The binder covers a mostly hydrophobic surface on a polyketide cyclase/dehydrase from Actinomycetes, formed by helices and neighbouring loops. The starting binder is a helical miniprotein of 65 residues.

Target: MPRSILLTRSTILTRTPAEVFTPTLVLPLPALFSTWFGPIPPIREVVDQTGDWQHAGQTRTIKLSGGGQMTERLIEVSEPTRFRYQLSDVTGAIAPLAASIDGEWRFEPSNAGTTVTWQWEIHAKNVVSGLILPVFGKLWNGYADRALTRLGSLVT

Starting binder: QDIFDAFKALDEDDIELLSQSDDEDLRKLLAMLFQYAYKENGDSDFFKRYRDIFFKFAYKNDIFQ

Computed backbone of the complex, before any changes:
């Protein structure tokens, strides 16, 4: 059976869920993922987006620096609480690791504003590639912390 | 807990399974993860110890060919 890992990081923003949900959902991905994080490439561009990125079932292609890409499909858009997506057809740096990735952003009210949570569930390509999931997970935690800090500066 | 602790969880059986993979891209990803962990820890005794583990892995995966 292929292995999976669940990876979760959070930050607190001083805006309400309603204020940060849509800016997070529609943020240009190259603005958020603009530089390398170790072996994790930045997003160079997004192409072939099917609509305004507001509705489940919409798709787009994420092109990474270094030549990789992946298909993103919106699975759920539940404003202002969460949105979910799936990454598939992965090529490039993380391709040997992942058959697919289930992504989720959650927006929960807090006394200081909003707890924003970013979650990945990585489904390993096979048992062998599954062996490196815990190692990649440590890298991803730092990557996600940087992304959440940058998100805060972009949407507040 | 840093990325080196996660590398230490790979025992020799795990390294052997990874070395038997004919997936060149998987071997490259693992080497890149190690290089990243290496740079994050600087020039320490941890560094020298884990460099030896990396060379052992690279040899088993024919990275030097």
């Amino acid at each position: 059976m292929p292995r999976s890992i669940l990876l979760t990081r959070s930050t607190i923003l001083t805006r309400t869920p309603a204020e940060v949900f849509t800016p997070t959902l529609v943020l240009p991905l190259p603005a958020l993922f603009s530089t390398w994080f170790g072996p994790i490439p930045p997003i160079r561009e997004v192409v072939d987006q099917t609509g305004d990125w507001q509705h489940a079932g919409q798709t787009r292609t994420i092109k990474l620096s270094g030549g990789g890409q992946m298909t993103e499909r919106l699975i759920e858009v539940s404003e202002p609480t969460r949105f979910r997506y799936q990454l598939s057809d992965v090529t490039g740096a993380i391709a040997p690791l992942a058959a697919s990735i289930d992504g989720e952003w959650r927006f929960e009210p807090s006394n200081a504003g909003t707890t924003v949570t970013w979650q990945w569930e990585i489904h390993a390509k096979n048992v062998v590639s599954g062996l490196i999931l815990p190692v990649f997970g440590k890298l991803w935690n730092g990557y996600a912390d940087r992304a959440l800090t940058r998100l805060g500066s972009l949407v507040t | 807990q840093d990325i080196f602790d996660a590398f230490k969880a790979l025992d020799e059986d795990d390294i052997e399974l990874l070395s038997q993979s004919d997936d060149e891209d998987l071997r490259k990803l693992l080497a890149m993860l190690f290089q990243y962990a290496y740079k994050e820890n600087g020039d320490s005794d941890f560094f020298k110890r884990y460099r030896d583990i990396f060379f052992k892995f690279a040899y088993k995966n024919d990275i030097f060919q």

All structures and outcomes here are computed predictions, and none has been checked in the laboratory. Edits always refer to the binder, and each mutant is built from and compared with the best design so far, initially the starting binder.

Q: What happens with A6N, L10K, L18F and L30V?

A: Together they are predicted to weaken binding greatly. Originally, A6 meets target V135, L10 grazes target L131 and V135, and L18 and L30 share target I132. The mutant has no reliable placement. Polar groups beside a greasy surface and reshaped leucine sites could both contribute.

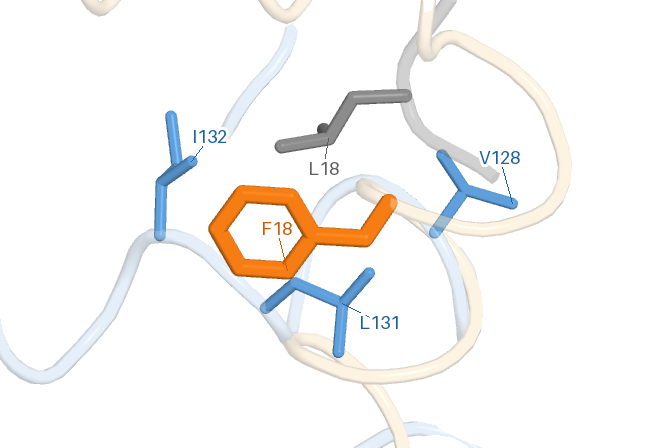
L18F, overlaid on the earlier pose near target V128, L131 and I132, with the old side chain gray, the new one orange and target residues blue. Throughout, dashed lines are the polar contacts of just the one model drawn; the description keeps to bonds found in a majority of the models.

Q: How do S21I and L30T fare?

A: The modelled interaction gets weaker. In a binder loop, I21 rests against target V128, which serine only brushed. In helix 3, however, T30 nearly loses target I132, and binder L29 leaves it too. Trading leucine for a shorter, polar side chain may cost more than the loop gains.

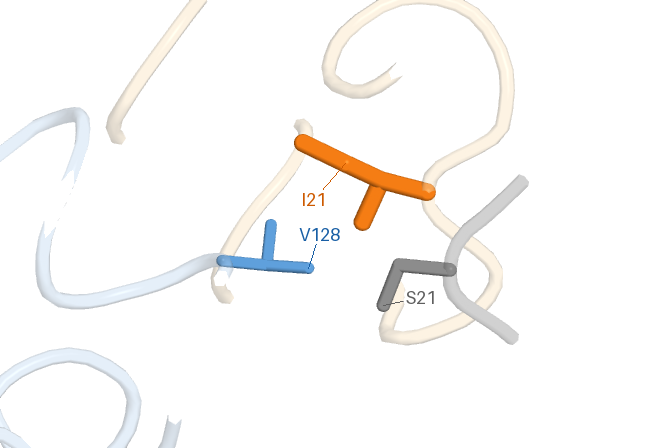
S21I beside target V128.

Q: What about L26Q with L33V?

A: Predicted binding falls sharply. Both leucines belong to helix 3: L26 lies against target P96, S129 and I132, and L33 against target V135. The mutant's position is uncertain. Glutamine adds polarity and valine shortens the reach, so either could loosen this helix's hold.

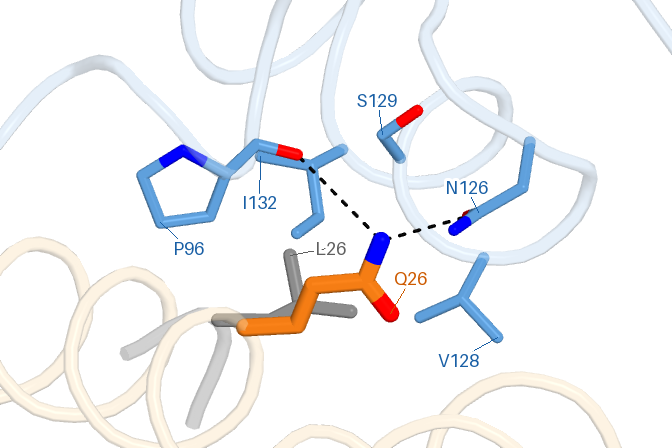
L26Q among target P96, N126, V128, S129 and I132.

Q: What do I3Y and D23R do?

A: The modelled interaction becomes much weaker, with no dependable bound arrangement. I3, in helix 1, sits against target V135 and K138, while loop residue D23 skims target P96. Tyrosine may be too bulky, though the charge reversal at 23 could also matter.

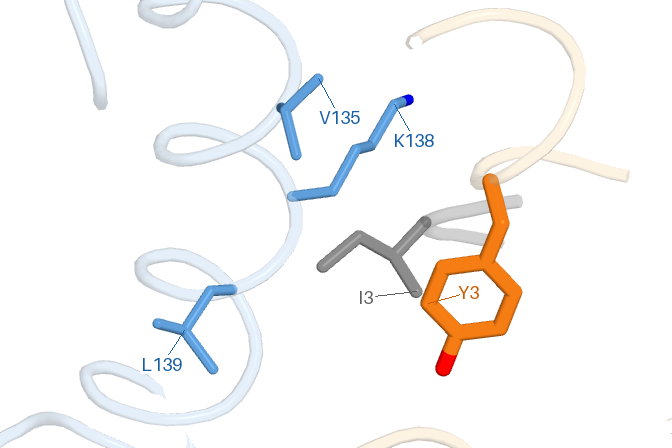
I3Y, overlaid on the earlier pose near target V135, K138 and L139.

Q: What follows from L10V and L26E?

A: They are predicted to weaken binding. V10 stays as peripheral as the leucine was. E26 keeps target P96 and forms hydrogen bonds to target N126 and S129, but gives up target I132. Binder L17 and L18 also lose target L131. The new bonds may not repay the lost packing and the cost of stripping water from a carboxylate.

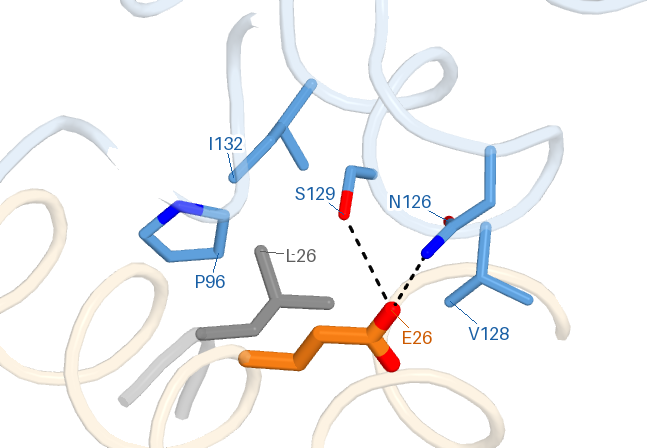
L26E with target P96, N126, V128, S129 and I132.

Q: How does the binder respond to D25K and L29Q?

A: Its predicted binding is far weaker. Both original residues lean on target P96 from helix 3, and L29 also reaches target I132. No convincing complex emerges. An amide probably suits this nonpolar spot poorly, but its effect cannot be separated from the charge reversal.

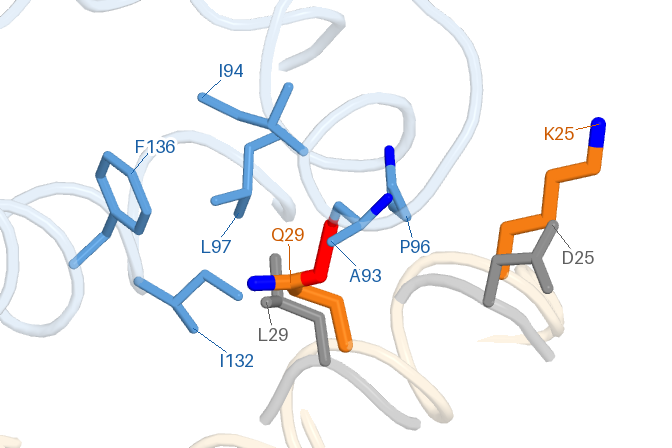
L29Q and D25K near target A93, P96, L97 and I132.

Q: And A6P, L18F, L26F and Y36K?

A: The modelled interaction weakens greatly, and the mutant cannot be placed with confidence. Proline can disrupt helix 1 where it meets target V135, and both phenylalanines add bulk around target I132. Lysine removes the ring that lay against target G38, P39 and L139. Any of these could be responsible.

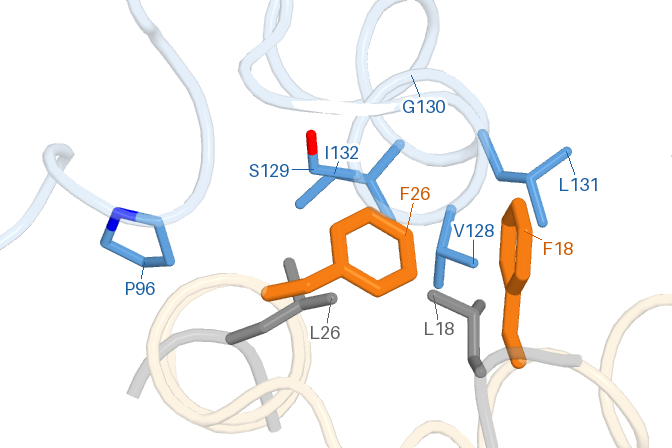
L18F and L26F, overlaid on the earlier pose near target P96, L131 and I132.

Q: What is the effect of F7M and L10I?

A: Binding is predicted to weaken. M7 preserves the contact with target V135, I10 now settles against that valine, and binder L18 gains target V128. These contacts do not explain the decline.

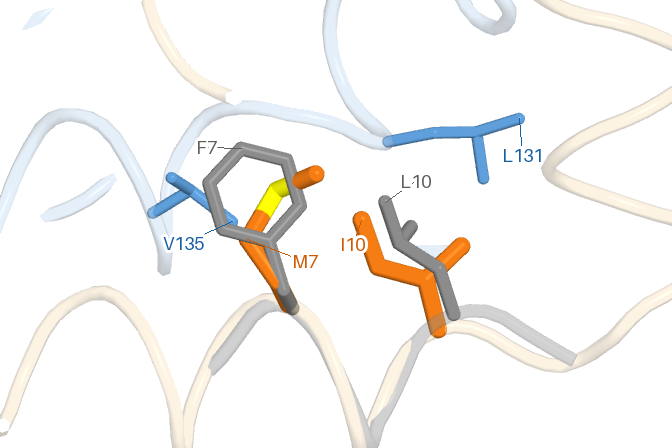
L10I and F7M by target L131 and V135.

Q: What comes of A6V and L18I?

A: The result is a weaker modelled interaction. V6 extends from target V135 to P134 and K138, while I18, in helix 2, keeps target L131 and I132. No lost contact accounts for this. Both new side chains branch close to the backbone, which may suit these helices less well.

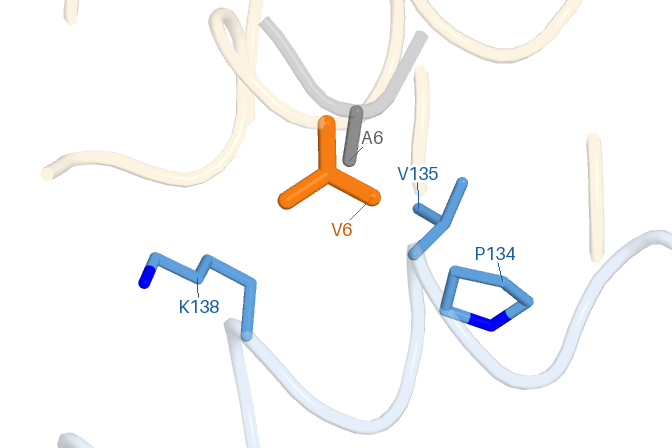
A6V against target P134, V135 and K138.

Q: How do F7A, D25N, L30R and L33P turn out?

A: They are predicted to weaken binding severely, leaving no trustworthy placement. F7 and L33 both cover target V135; alanine removes the ring, and proline probably distorts helix 3. Arginine brings a charge to the site facing target I132, while asparagine removes one beside target P96.

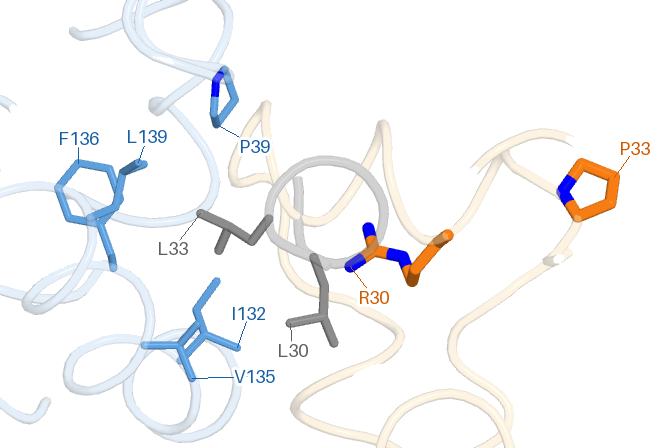
L33P and L30R, overlaid on the earlier pose near target I132, V135 and F136.

Q: What happens with D2G and I3V?

A: The modelled interaction gets stronger, and this mutant becomes the best design so far. G2, like the aspartate, only brushes target K138. V3 keeps that lysine and exchanges target V135 for L139. Binder L10 now meets target V135 and L18 gains target V128, though Y36 loses target P39. A trimmer start to helix 1 may let the binder seat better, but neither edit is tested alone.

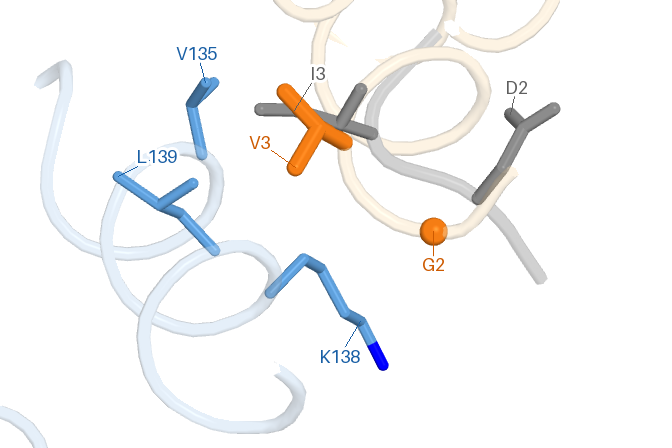
I3V and D2G near target V135, K138 and L139.

Q: What do S21A, D23I, L29Y and M32T do?

A: Predicted binding drops steeply, and the bound position becomes unclear. S21 and D23 are marginal loop contacts, whereas L29 and M32 face the target's P96 and P39 region from helix 3. Tyrosine may crowd that surface, and threonine may fall short of it.

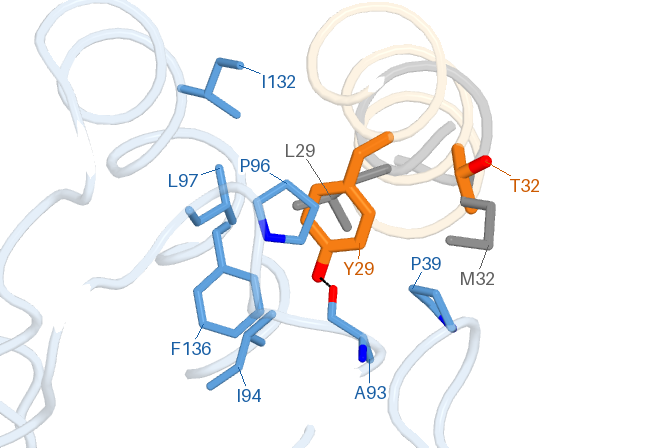
L29Y and M32T near target P39, P96, L97 and I132.

Q: What about D14I, E16D, F47L and F54S?

A: These are predicted to strengthen binding and are carried forward with D2G and I3V. Only position 14, in helix 2, steadily touches the target. It meets target L131 before and after, now with a hydrophobic side chain in place of a charge. Binder L29 gains target L97 and cedes target I132 to L33. The better match at 14 is a plausible cause, although E16D and the helix 4 edits could act through the fold.

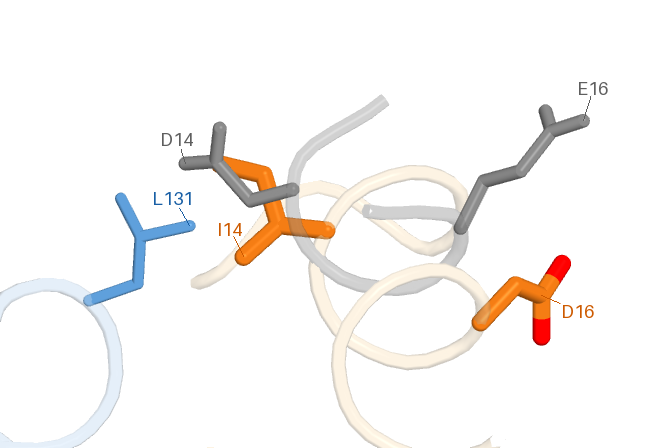
D14I and E16D, with target L131.

Q: How do A6R and M32W fare?

A: The modelled interaction gets much weaker. A6 nestles against target V135 and K138, but R6 holds no steady contact, perhaps because it is long and shares the lysine's charge. W32 adds target G38 to the existing P39 contact. The binder shifts, however, with V3 leaving target L139 and L18 leaving target L131.

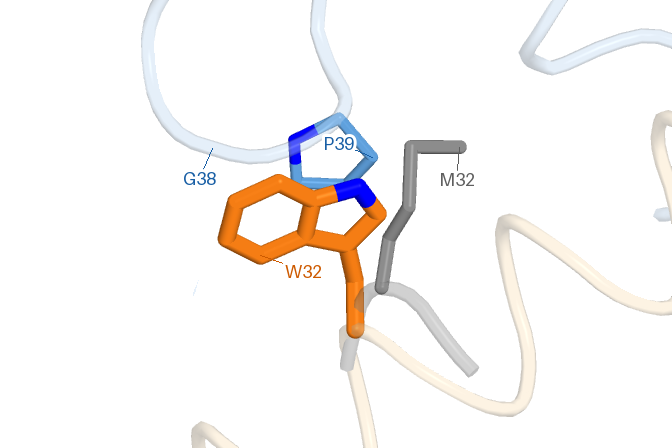
M32W beside target G38 and P39.

Q: What follows from L10I and L18F?

A: A large loss of predicted binding follows, with no reliable complex. L10 rests on target V135, and L18 spans target V128, L131 and I132. L10I appeared earlier with a milder loss, while every mutant containing L18F fares very poorly. That suggests the ring fits badly, though it is never isolated.

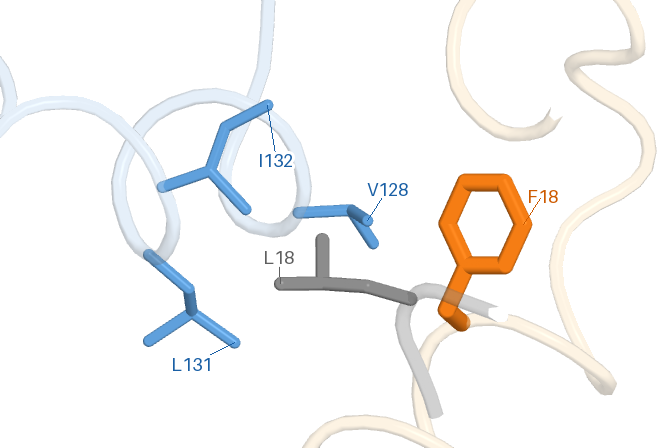
L18F among target V128, L131 and I132.

Q: And L26M, L29G, L30F and M32Y?

A: They are predicted to weaken binding greatly, and no settled placement is found. The original residues form a helix 3 face covering target P39, P96, L97 and I132. Glycine removes a side chain and can destabilise the helix, while the two rings add bulk nearby.

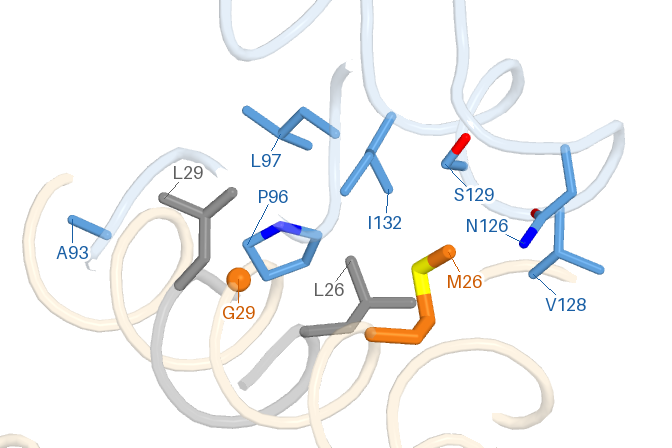
L26M and L29G near target P96, L97 and I132.

Q: What comes of L18M, L26I, L29F and M32I?

A: The modelled interaction is far weaker, and its geometry is uncertain. The replaced residues cover target V128, L131 and I132 from helix 2, and target P39, P96 and L97 from helix 3. Every replacement is hydrophobic, suggesting that shape matters as well as greasiness.

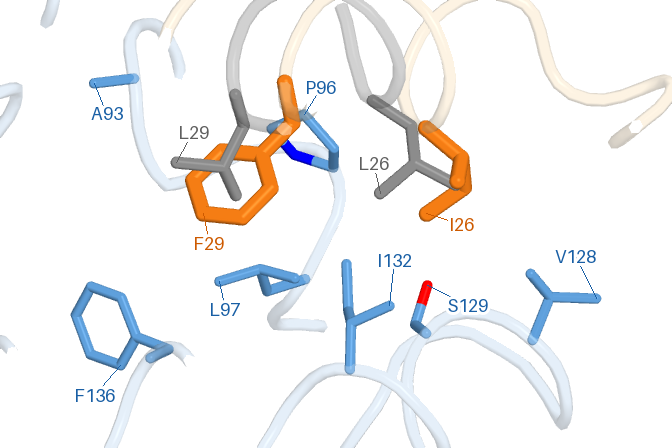
L29F and L26I near target P96, L97 and I132.

Q: What is the effect of L10G and L30I?

A: Binding is predicted to weaken markedly. I30 still meets target I132, but G10 no longer holds target V135. Lost packing and a floppier loop are likely causes, although isoleucine's different branching may contribute.

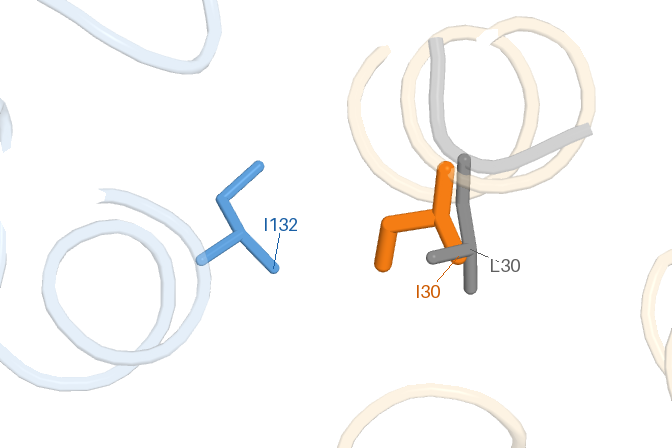
L30I against target I132.

Q: How does the binder respond to I14A and L30R?

A: The modelled interaction weakens substantially. A14 still touches target L131 but offers less surface, and R30 only grazes target I132. Binder L33 moves from that isoleucine to target F136, and L18 loses target V128. A charge probably sits poorly at 30, though the smaller residue at 14 may share the blame.

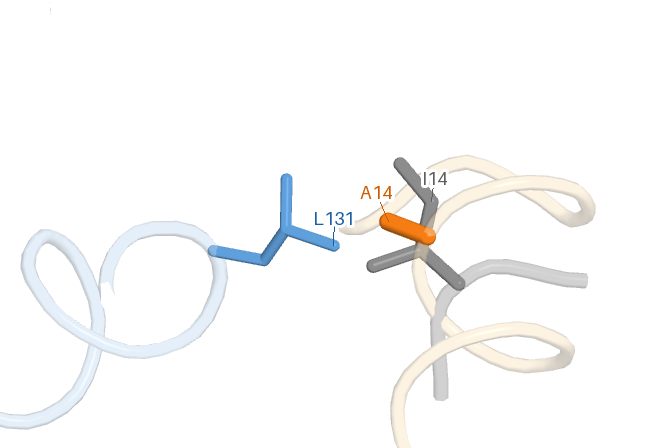
I14A beside target L131.

The best design overall carries D2G, I3V, D14I, E16D, F47L and F54S. It is predicted to bind far more strongly than the starting binder, with a confidently modelled interface.

Final binder: QGVFDAFKALDEDIIDLLSQSDDEDLRKLLAMLFQYAYKENGDSDFLKRYRDISFKFAYKNDIFQ

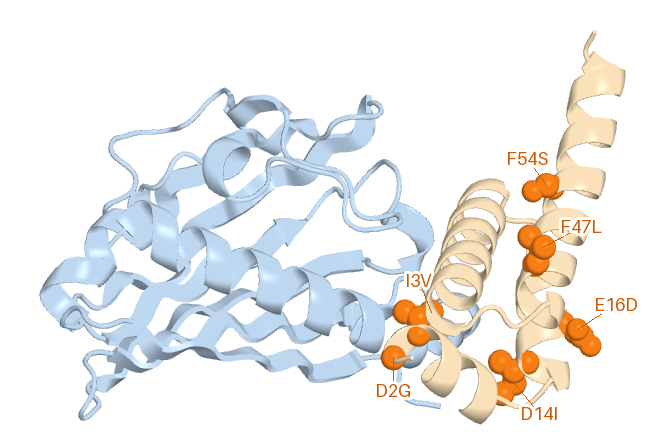
The final complex, with the target pale blue, the binder pale orange and the side chains that differ from the start as orange spheres.

Q: What does this target want from a binder?

A: The predictions favor closely fitted hydrophobic side chains, though grouped edits make each preference an inference. Binder V3, a small A6, F7 and L10 cover target V135, K138 and L139. In helix 2, they favor isoleucine at 14 against target L131, and leucine at 18 across target V128, L131 and I132. In helix 3, leucines at 26 and 29 cover target P96 and L97, and those at 30 and 33 cover target I132. Binder D25 borders target P96, while M32 and Y36 reach the target's G38 and P39 loop.

The predictions argue against polar or charged replacements for these leucines, larger residues at 6, rings at 18 or 29, prolines in the contacting helices and glycine at 10 or 29. Even conservative swaps deserve caution, since extra contacts or hydrogen bonds do not by themselves bring stronger predicted binding.